User: The target is an acetyltransferase from Limosilactobacillus, and the binder is a 67-residue minibinder.

Target sequence: MTETYIRLAQPADLATIMGIIEDARQTLKAAGSTQWQGEYPNQSTINDDLAAHHAWVLVHQEQVVGYAAMVSGPDPSYEKIDGSWKINDQPYVAIHRIAVAKSHQGKHLVTPFMQLLIRESLNEGILDYRIDTGLNNVVMQHLITKLGFQQRGYVKVPTDLIEPRRVAYELNH

Starting design: MLIATYAEGGLSFEAYYDAENGEVVIFMRNLKGTLYFVVAPASEFDDDDTEDEVIDKVLEIIAPLVN

Co-folded model of the target and the binder:
Amino acid sequence: MTETYIRLAQPADLATIMGIIEDARQTLKAAGSTQWQGEYPNQSTINDDLAAHHAWVLVHQEQVVGYAAMVSGPDPSYEKIDGSWKINDQPYVAIHRIAVAKSHQGKHLVTPFMQLLIRESLNEGILDYRIDTGLNNVVMQHLITKLGFQQRGYVKVPTDLIEPRRVAYELNH
Amino acid sequence: MLIATYAEGGLSFEAYYDAENGEVVIFMRNLKGTLYFVVAPASEFDDDDTEDEVIDKVLEIIAPLVN
């Protein structure tokens, strides 16, 4: 058997997390994406996630190999959408900054990572989940759709000045 | 395909058959409340297994993670 679990990130994880973010940045660059090619996400971003207690790590066979932020709404970038969210009157969590270490990319770990994160938030009573990804990030679009998310339209993010548009998705429980 | 569910005390799991990869995928919460994603070869299970037989096999597989 192989086992994978999630836990809250700790300050001691910071160096490993920054390495994971850099691995994902390089993978996105090689795929022709403009996502994460400027200063975002940076160490200040991850420190803010840690301080807000919504930073999560994926542990695979005793190694920290993944990072994500589970951020309670409202997200300013999601306040204006070309399209519509289905649920607008309930709390939601946005899944941001999801990444897997280069040594573990291609092992299909993003899907189980998102499934575990959602299961943990469901246990805390959150029924609405949102995520966005780049227009040309077809791998991530495919994974999000396979997880049962529905495309809701397009949002703009302040973190990419070259192509600020993202495809927006929502999972309702 | 969901093939078994289990919940007794604080231990719970759902087991799914993944035909594409020849695997059984198990989402479990252990007695400490930790959520696991566990993958086992489908060859450890039989096509004729009842839900109770699947549960017993899963309990043996996840035994190291329960605590």
């Amino acid at each position: 058997m192989t086992e994978t679990y999630i836990r809250l990130a700790q300050p001691a994880d910071l160096a490993t997390i920054m390495g994971i973010i850099e691995d994902a940045r390089q993978t996105l660059k090689a795929a022709g994406s403009t996502q994460w090619q400027g200063e975002y996400p940076n160490q200040s971003t991850i420190n803010d996630d840690l301080a807000a207690h919504h930073a999560w790590v994926l542990v695979h066979q005793e190694q920290v190999v993944g990072y994500a932020a589970m951020v309670s709404g409202p997200d300013p970038s999601y306040e204006k959408i070309d399209g519509s969210w289905k649920i607008n009157d309930q709390p939601y969590v946005a899944i941001h900054r999801i990444a897997v270490a280069k040594s573990h990319q291609g092992k299909h770990l993003v899907t189980p990572f998102m499934q575990l994160l959602i299961r943990e938030s469901l246990n805390e009573g959150i029924l609405d989940y949102r995520i966005d990804t780049g227009l040309n990030n077809v791998v991530m679009q495919h994974l999000i759709t396979k997880l049962g998310f529905q495309q809701r339209g397009y949002v703009k993010v302040p973190t990419d000045l070259i192509e600020p548009r993202r495809v927006a998705y929502e999972l309702n429980h | 395909m969901l093939i078994a569910t289990y919940a007794e005390g604080g231990l719970s799991f759902e087991a799914y058959y993944d035909a594409e990869n020849g695997e059984v995928v198990i989402f479990m919460r252990n007695l400490k409340g930790t959520l696991y994603f566990v993958v086992a070869p489908a060859s450890e299970f039989d096509d004729d297994d009842t839900e109770d037989e699947v549960i017993d096999k899963v309990l043996e597989i996840i035994a190291p993670l329960v605590n």

How does the starting design sit on the target?

Advisor: Its fourth strand pairs with the target's N-terminal strand, through backbone hydrogen bonds from binder Phe37 to target Thr4 and from binder Val39 to target Thr2. The binder's Phe27, Leu35 and Phe37 gather around Leu116 on a target helix, while its Glu14 and Arg29 form salt bridges with target Arg119 and Glu120, respectively. Binder Thr34, Tyr36, Val38, Ile61 and Leu65 cover the target's Met1, Glu3 and Tyr5. All structures and binding outcomes here come from computation, not experiment.

User: Taking that as the working design, what does L35W+V38N do?

Advisor: Predicted binding is much weaker. Binder Leu35 normally fits against target Leu116, Arg119 and Glu120, and binder Val38 against target Met1, but this design has no reliable placement. Tryptophan may crowd the helix, or polar asparagine may suit methionine poorly. Neither change is kept.

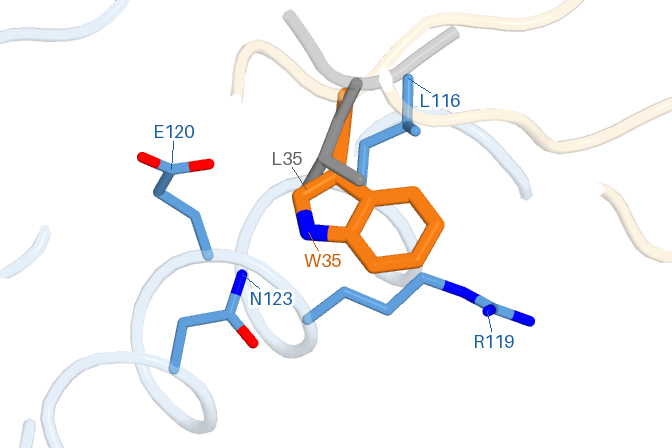
L35W is shown beside target Leu116, Arg119, Glu120 and Asn123, with the old side chain gray, the new one orange and target residues blue. These views use one predicted model apiece and draw its polar contacts as dashes; a bond that most other predictions lack is treated as absent in the text.

User: What about E14L+P64I?

Advisor: The pair is predicted to be very damaging, leaving the bound arrangement uncertain. Leucine on the binder's second strand cannot reproduce Glu14's salt bridge to target Arg119. Binder Pro64 only grazes target Met1, so the lost charge is a plausible cause, though replacing proline could also alter the backbone.

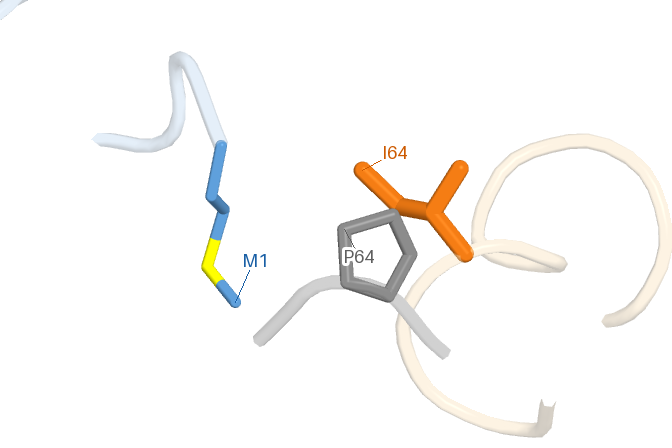
P64I is shown near target Met1.

User: And E14D+F27Y?

Advisor: These changes are predicted to be tolerated, with binding about level. Binder Asp14 retains the bridge to target Arg119, suggesting that a shorter acid can serve. On the third strand, Tyr27 keeps phenylalanine's contacts with target Gln115, Leu116 and Arg119 and adds Pro112. Binder Arg29 and Phe37 also gain packing against target Asn123 and Thr4, respectively. The extra contacts bring no clear benefit, so the working design stays.

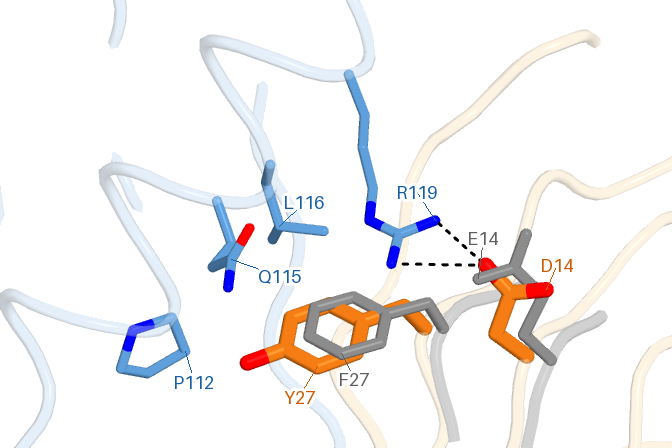
F27Y and E14D appear with target Pro112, Gln115, Leu116 and Arg119.

User: How does R29A+L35S fare?

Advisor: It makes predicted binding far weaker, and no dependable complex emerges. Alanine lacks the charge that pairs binder Arg29 with target Glu120, and serine offers little of the nonpolar surface that binder Leu35 lays against the same helix. Either loss could be responsible.

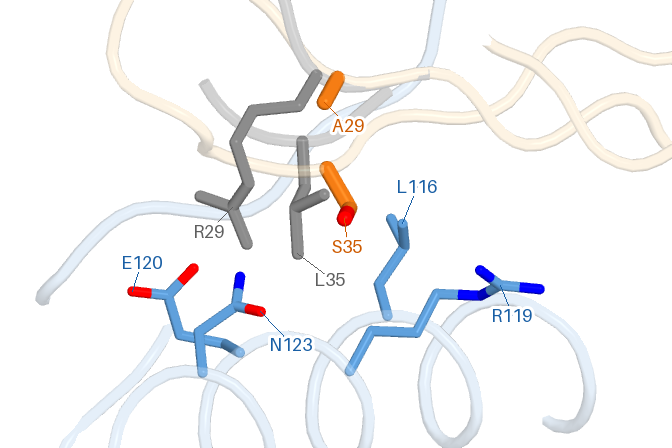
L35S and R29A appear with target Leu116, Arg119, Glu120 and Asn123.

User: What happens with Y16F+F27M?

Advisor: Predicted binding is weaker. Binder position 16 brushes target Arg119 before and after, and Met27 reaches target Gln115, Leu116 and Arg119 just as Phe27 does. The contacts don't explain the decline, although a flexible chain may pack less well than a ring, or Tyr16's hydroxyl may matter.

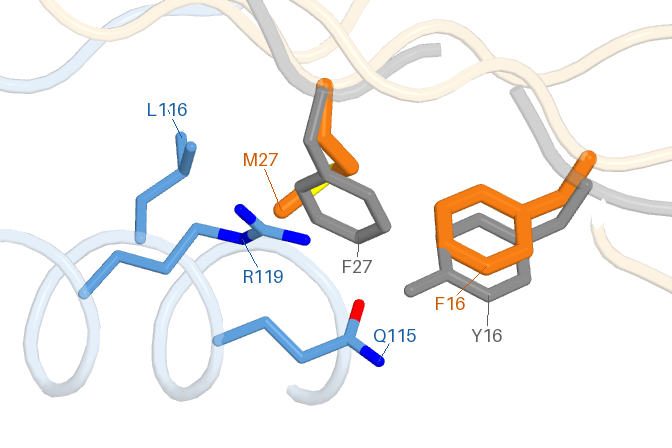
F27M and Y16F are shown with target Gln115, Leu116 and Arg119.

User: What does E14P+Y36V do?

Advisor: It is predicted to be damaging. Binder Val36 keeps tyrosine's contacts with target Glu3 and Tyr5, but Pro14 only skims target Arg119, without the salt bridge. The binder also loses its Arg29 and Leu35 contacts with target Glu120 and its Val39 backbone bond to target Thr2. New links from binder Asp18 and Glu20 to target Lys146, and from Glu20 to target His142, suggest a shifted fit, perhaps because proline disturbs the strand.

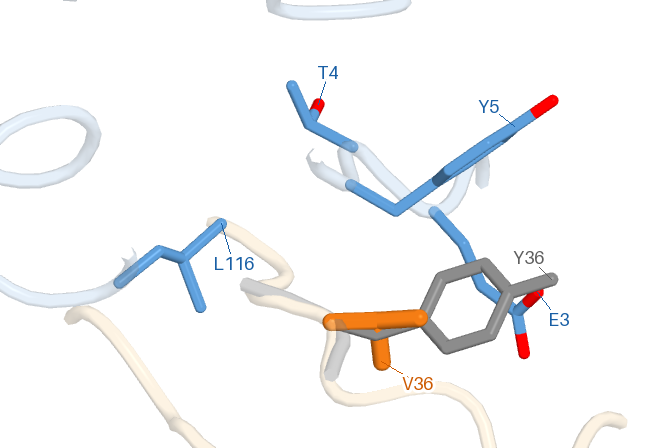
Y36V is shown with target Glu3, Thr4, Tyr5 and Leu116.

User: And E14F+F37L?

Advisor: Predicted binding becomes much weaker, with no trustworthy position for the binder. It gives up both the acid facing target Arg119 and the ring resting on target Pro112 and Leu116. Their separate costs cannot be read from this design.

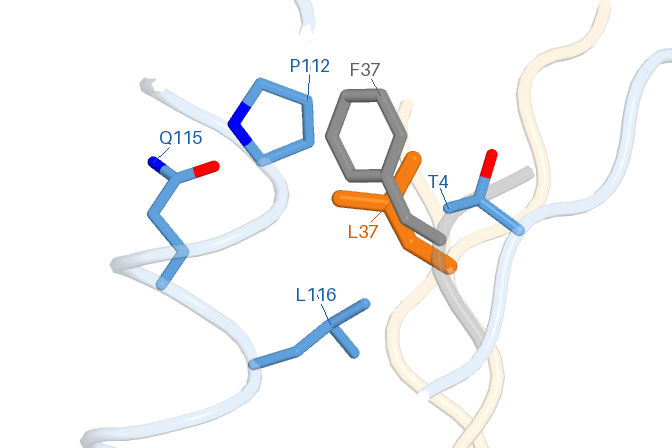
F37L appears among target Thr4, Pro112, Gln115 and Leu116.

User: How about V38A+I61V?

Advisor: Predicted binding is essentially unchanged. Ala38 on the binder's fourth strand and Val61 on its helix both still touch target Met1, as the larger originals do. This contact seems to accept smaller nonpolar side chains, but the changes are not carried forward.

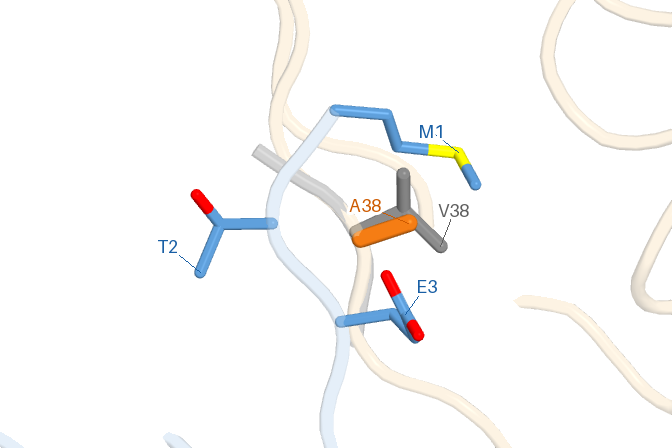
V38A is shown beside target Met1, Thr2 and Glu3.

User: What comes of R29L+L65Q?

Advisor: This combination is predicted to be severely damaging, and the binder's placement is unresolved. Leu29 cannot form arginine's bridge to target Glu120. On the binder's helix, glutamine puts a polar group where Leu65 leans on target Met1 and Glu3, which may add to the cost.

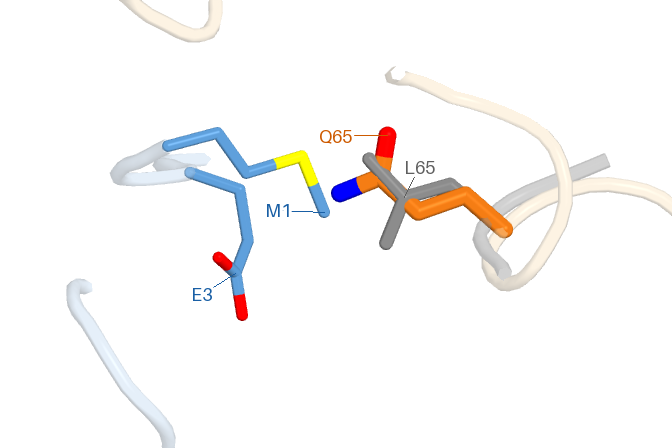
L65Q is overlaid on the earlier design's pose, beside target Met1 and Glu3.

User: And F27H+R29K?

Advisor: Predicted binding is far weaker, and the new contacts cannot be assigned reliably. Histidine is smaller and more polar than binder Phe27, so it may cover target Leu116 poorly. Lysine keeps the positive charge opposite target Glu120 but lacks arginine's broad hydrogen-bonding group. Simply preserving a ring and a charge appears insufficient.

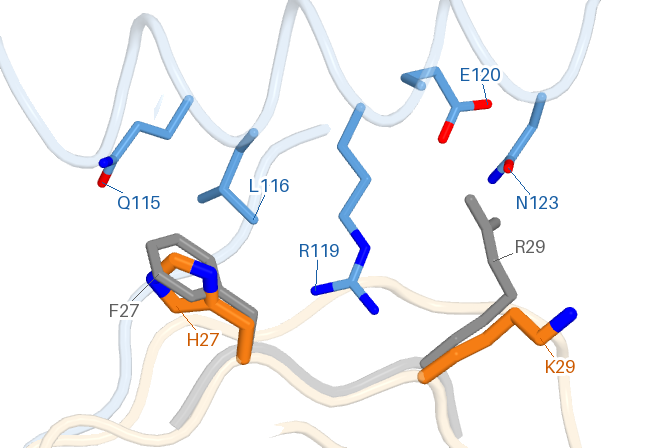
F27H and R29K appear with target Gln115, Leu116, Arg119, Glu120 and Asn123.

User: What about F37L+L65K?

Advisor: The changes are predicted to be damaging, with no convincing bound arrangement. Leucine replaces the binder's ring over target Pro112 and Leu116, while lysine replaces its nonpolar contact with target Met1 and Glu3. Lysine could in principle attract Glu3, but nothing here shows that it does.

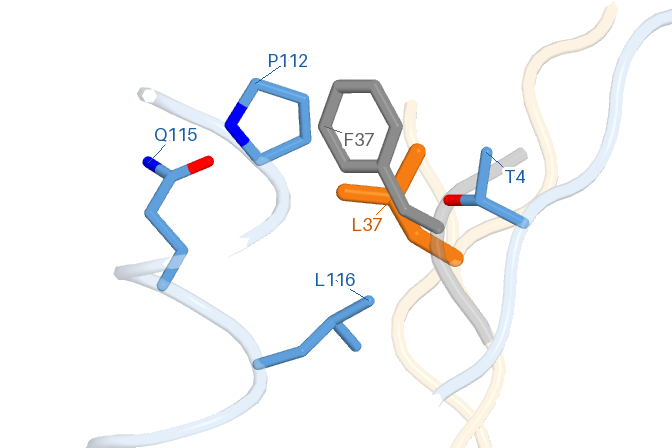
F37L is shown with target Thr4, Pro112, Gln115 and Leu116.

User: How does V39N+L65R turn out?

Advisor: Much weaker binding is predicted, and the binder has no settled position. Its Val39 bonds to target Thr2 through the backbone, which asparagine could also do, but asparagine generally favors strands less. Binder Arg65 also brings a charge next to nonpolar target Met1. Either could disturb this end of the interface.

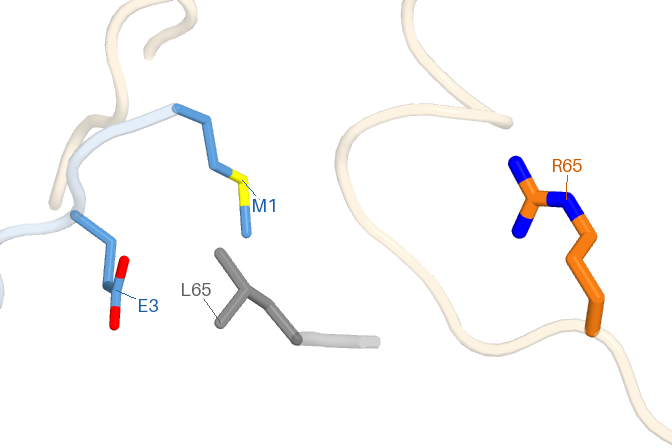
L65R is laid onto the earlier design's pose, near target Met1 and Glu3.

User: What does F27G+F37N do?

Advisor: It is predicted to be highly damaging and yields no reliable complex. Both binder rings around target Leu116 disappear together, and glycine may also loosen the binder's sheet. The pairing does not reveal what either change does alone.

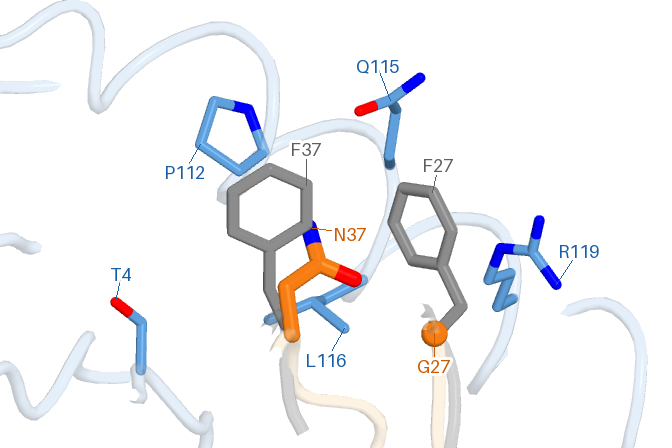
F37N and F27G are overlaid on the earlier design's pose, with target Thr4, Pro112, Gln115, Leu116 and Arg119.

User: And G9D+A40V?

Advisor: Predicted binding is stronger. Ala40, on the binder's fourth strand, has no consistent target contact, whereas the larger Val40 reaches target Met1. Binder position 9 lies in a loop and makes no lasting contact as either residue. Added nonpolar packing is a plausible explanation, though Asp9 could help indirectly.

Both changes enter the working design. In this complex, binder Leu35 also packs against target Ile6 and shares a backbone hydrogen bond with it, and binder Arg29 touches target Asn123.

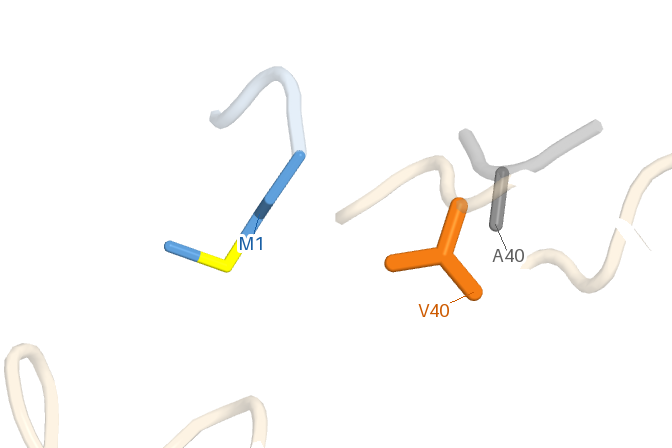
A40V is shown next to target Met1.

User: From that working design, what does R29L+F37I do?

Advisor: It leaves predicted binding much weaker. Binder Leu29 loses arginine's bridge to target Glu120 and its contact with Asn123. Binder Ile37 keeps the backbone bond to target Thr4 and the packing against Pro112 and Leu116. Elsewhere, binder Phe27 leaves target Leu116, Leu35 loses its bond to target Ile6, and Leu65 leaves target Met1. The missing salt bridge is a likely contributor, but isoleucine's shape may matter too.

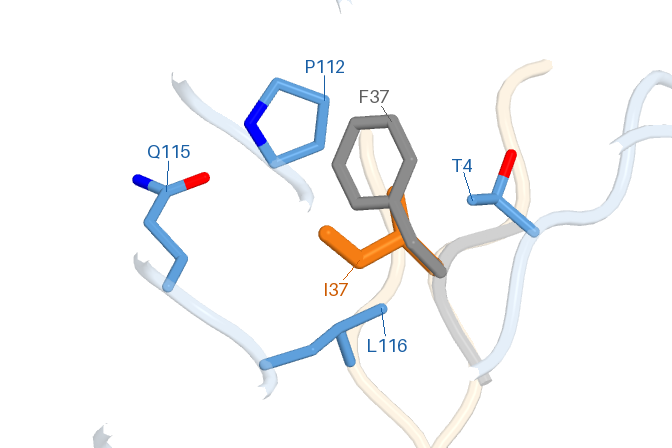
F37I appears with target Thr4, Pro112, Gln115 and Leu116.

User: What about L35Q+V40L?

Advisor: That pair is predicted to be damaging. Binder Gln35 keeps the backbone bond to target Ile6, still lies against Arg119 and hydrogen-bonds to Glu120, but loses leucine's packing with Ile6 and Leu116. Binder Leu40 loses valine's contact with target Met1. New contacts from binder Asp18, Glu20 and Asn21 to target Lys146, His142 and His108, respectively, apparently fail to offset the lost nonpolar packing.

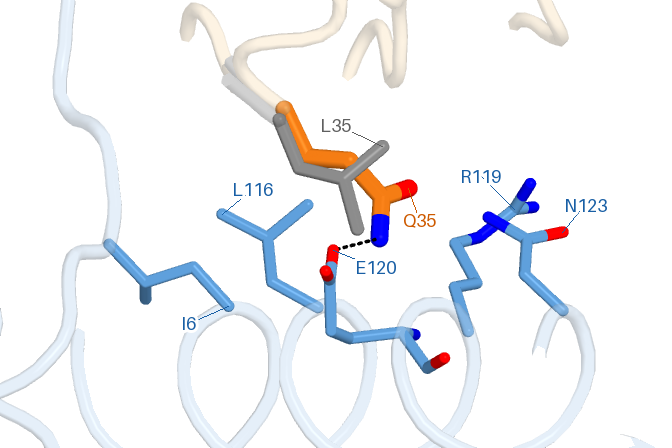
L35Q is shown with target Ile6, Leu116, Arg119, Glu120 and Asn123.

User: And L35I+F37L?

Advisor: Weaker binding is predicted. Binder Ile35 still meets target Leu116, Arg119 and Glu120 but loses Ile6, while Leu37 keeps phenylalanine's partners. Binder Tyr36 also parts from target Glu3, and Leu65 from target Met1. Both replacements are nonpolar, which suggests that shape matters as well as hydrophobicity.

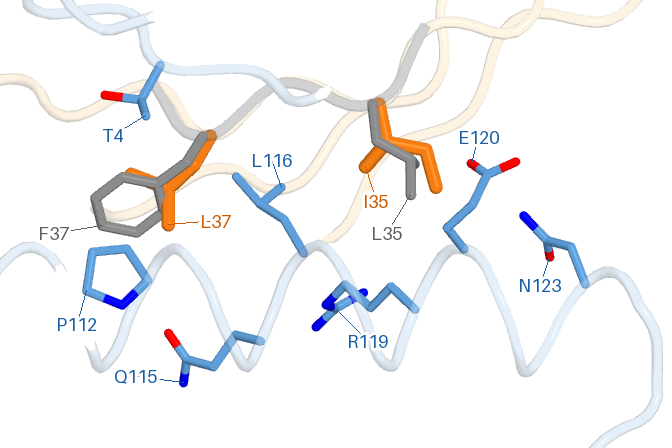
L35I and F37L appear with target Thr4, Pro112, Leu116, Arg119 and Glu120.

User: How does F37N+L59K fare?

Advisor: It is predicted to be strongly advantageous. Binder Asn37 keeps phenylalanine's backbone bond to target Thr4 and its contacts with Pro112 and Leu116. Position 59, on the binder's helix, has no persistent target contact as leucine or lysine. Binder Leu35 even loses its bond to target Ile6, and Leu65 its contact with target Met1, so the contacts don't explain the gain. An effect on the binder's own fold or surface is possible, and neither change can be credited alone. Both join the working design.

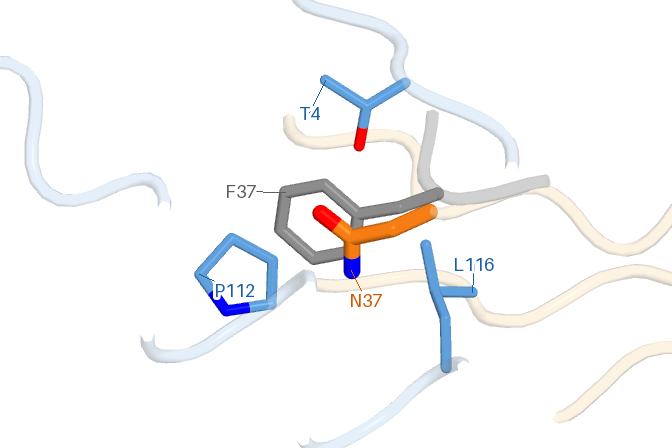
F37N is shown beside target Thr4, Pro112 and Leu116.

User: What happens with E14L+R29L?

Advisor: Predicted binding is far weaker, and the binder can no longer be placed with confidence. The leucines remove its salt bridges to target Arg119 and Glu120, and nonpolar side chains are probably poor partners for that charged pair. The working design stays as it is.

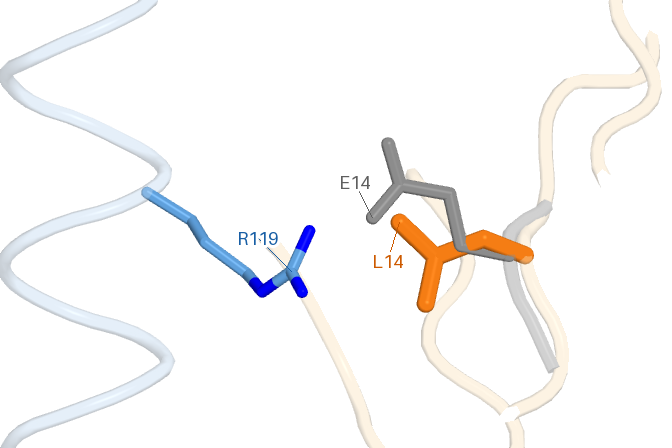
E14L is overlaid on the earlier design's pose, beside target Arg119.

User: Which design is best overall?

Advisor: The one carrying G9D+F37N+A40V+L59K. Its predicted binding is much stronger than the starting design's, and its interface is modelled with confidence. It retains both original salt bridges and both original backbone bonds, while binder Val40 rests on target Met1 and binder Tyr16 hydrogen-bonds to target Arg119.

Final design: MLIATYAEDGLSFEAYYDAENGEVVIFMRNLKGTLYNVVVPASEFDDDDTEDEVIDKVKEIIAPLVN

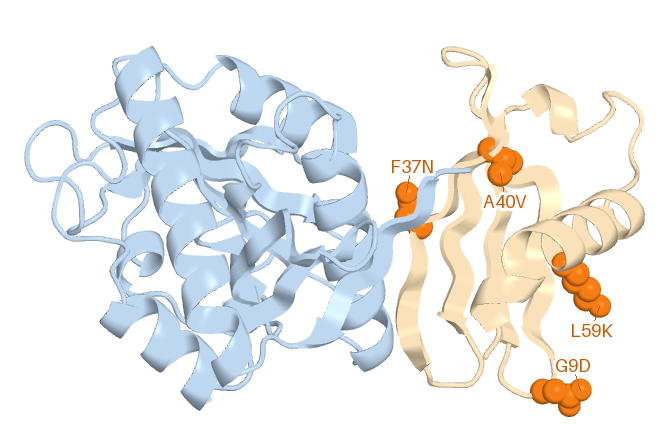
The whole final complex shows the target in pale blue and the binder in pale orange, with side chains that differ from the start as orange spheres.

User: What does this target want from a binder?

Advisor: The predictions favor a strand whose positions 37 and 39 pair with the backbone of target Thr4 and Thr2. Against the target helix, they favor an acid at binder position 14 for Arg119, arginine at 29 for Glu120, and phenylalanine or tyrosine at 27 together with leucine at 35 to cover Leu116. Binder Tyr16 offers Arg119 another polar partner.

Near the target's N-terminus, they favor modest nonpolar side chains at binder positions 38 and 40 for Met1, with binder Tyr36 on target Tyr5 and binder Leu65 on target Glu3. Binder position 37 need not be aromatic: asparagine serves in the best design, alongside Lys59 and with Phe27 intact.

Designs with weaker predicted binding include those that remove either bridging charge, replace Leu35, put leucine or isoleucine at 37, or make position 65 polar or charged. Because the changes all come in pairs, these are patterns to avoid rather than isolated effects of single residues.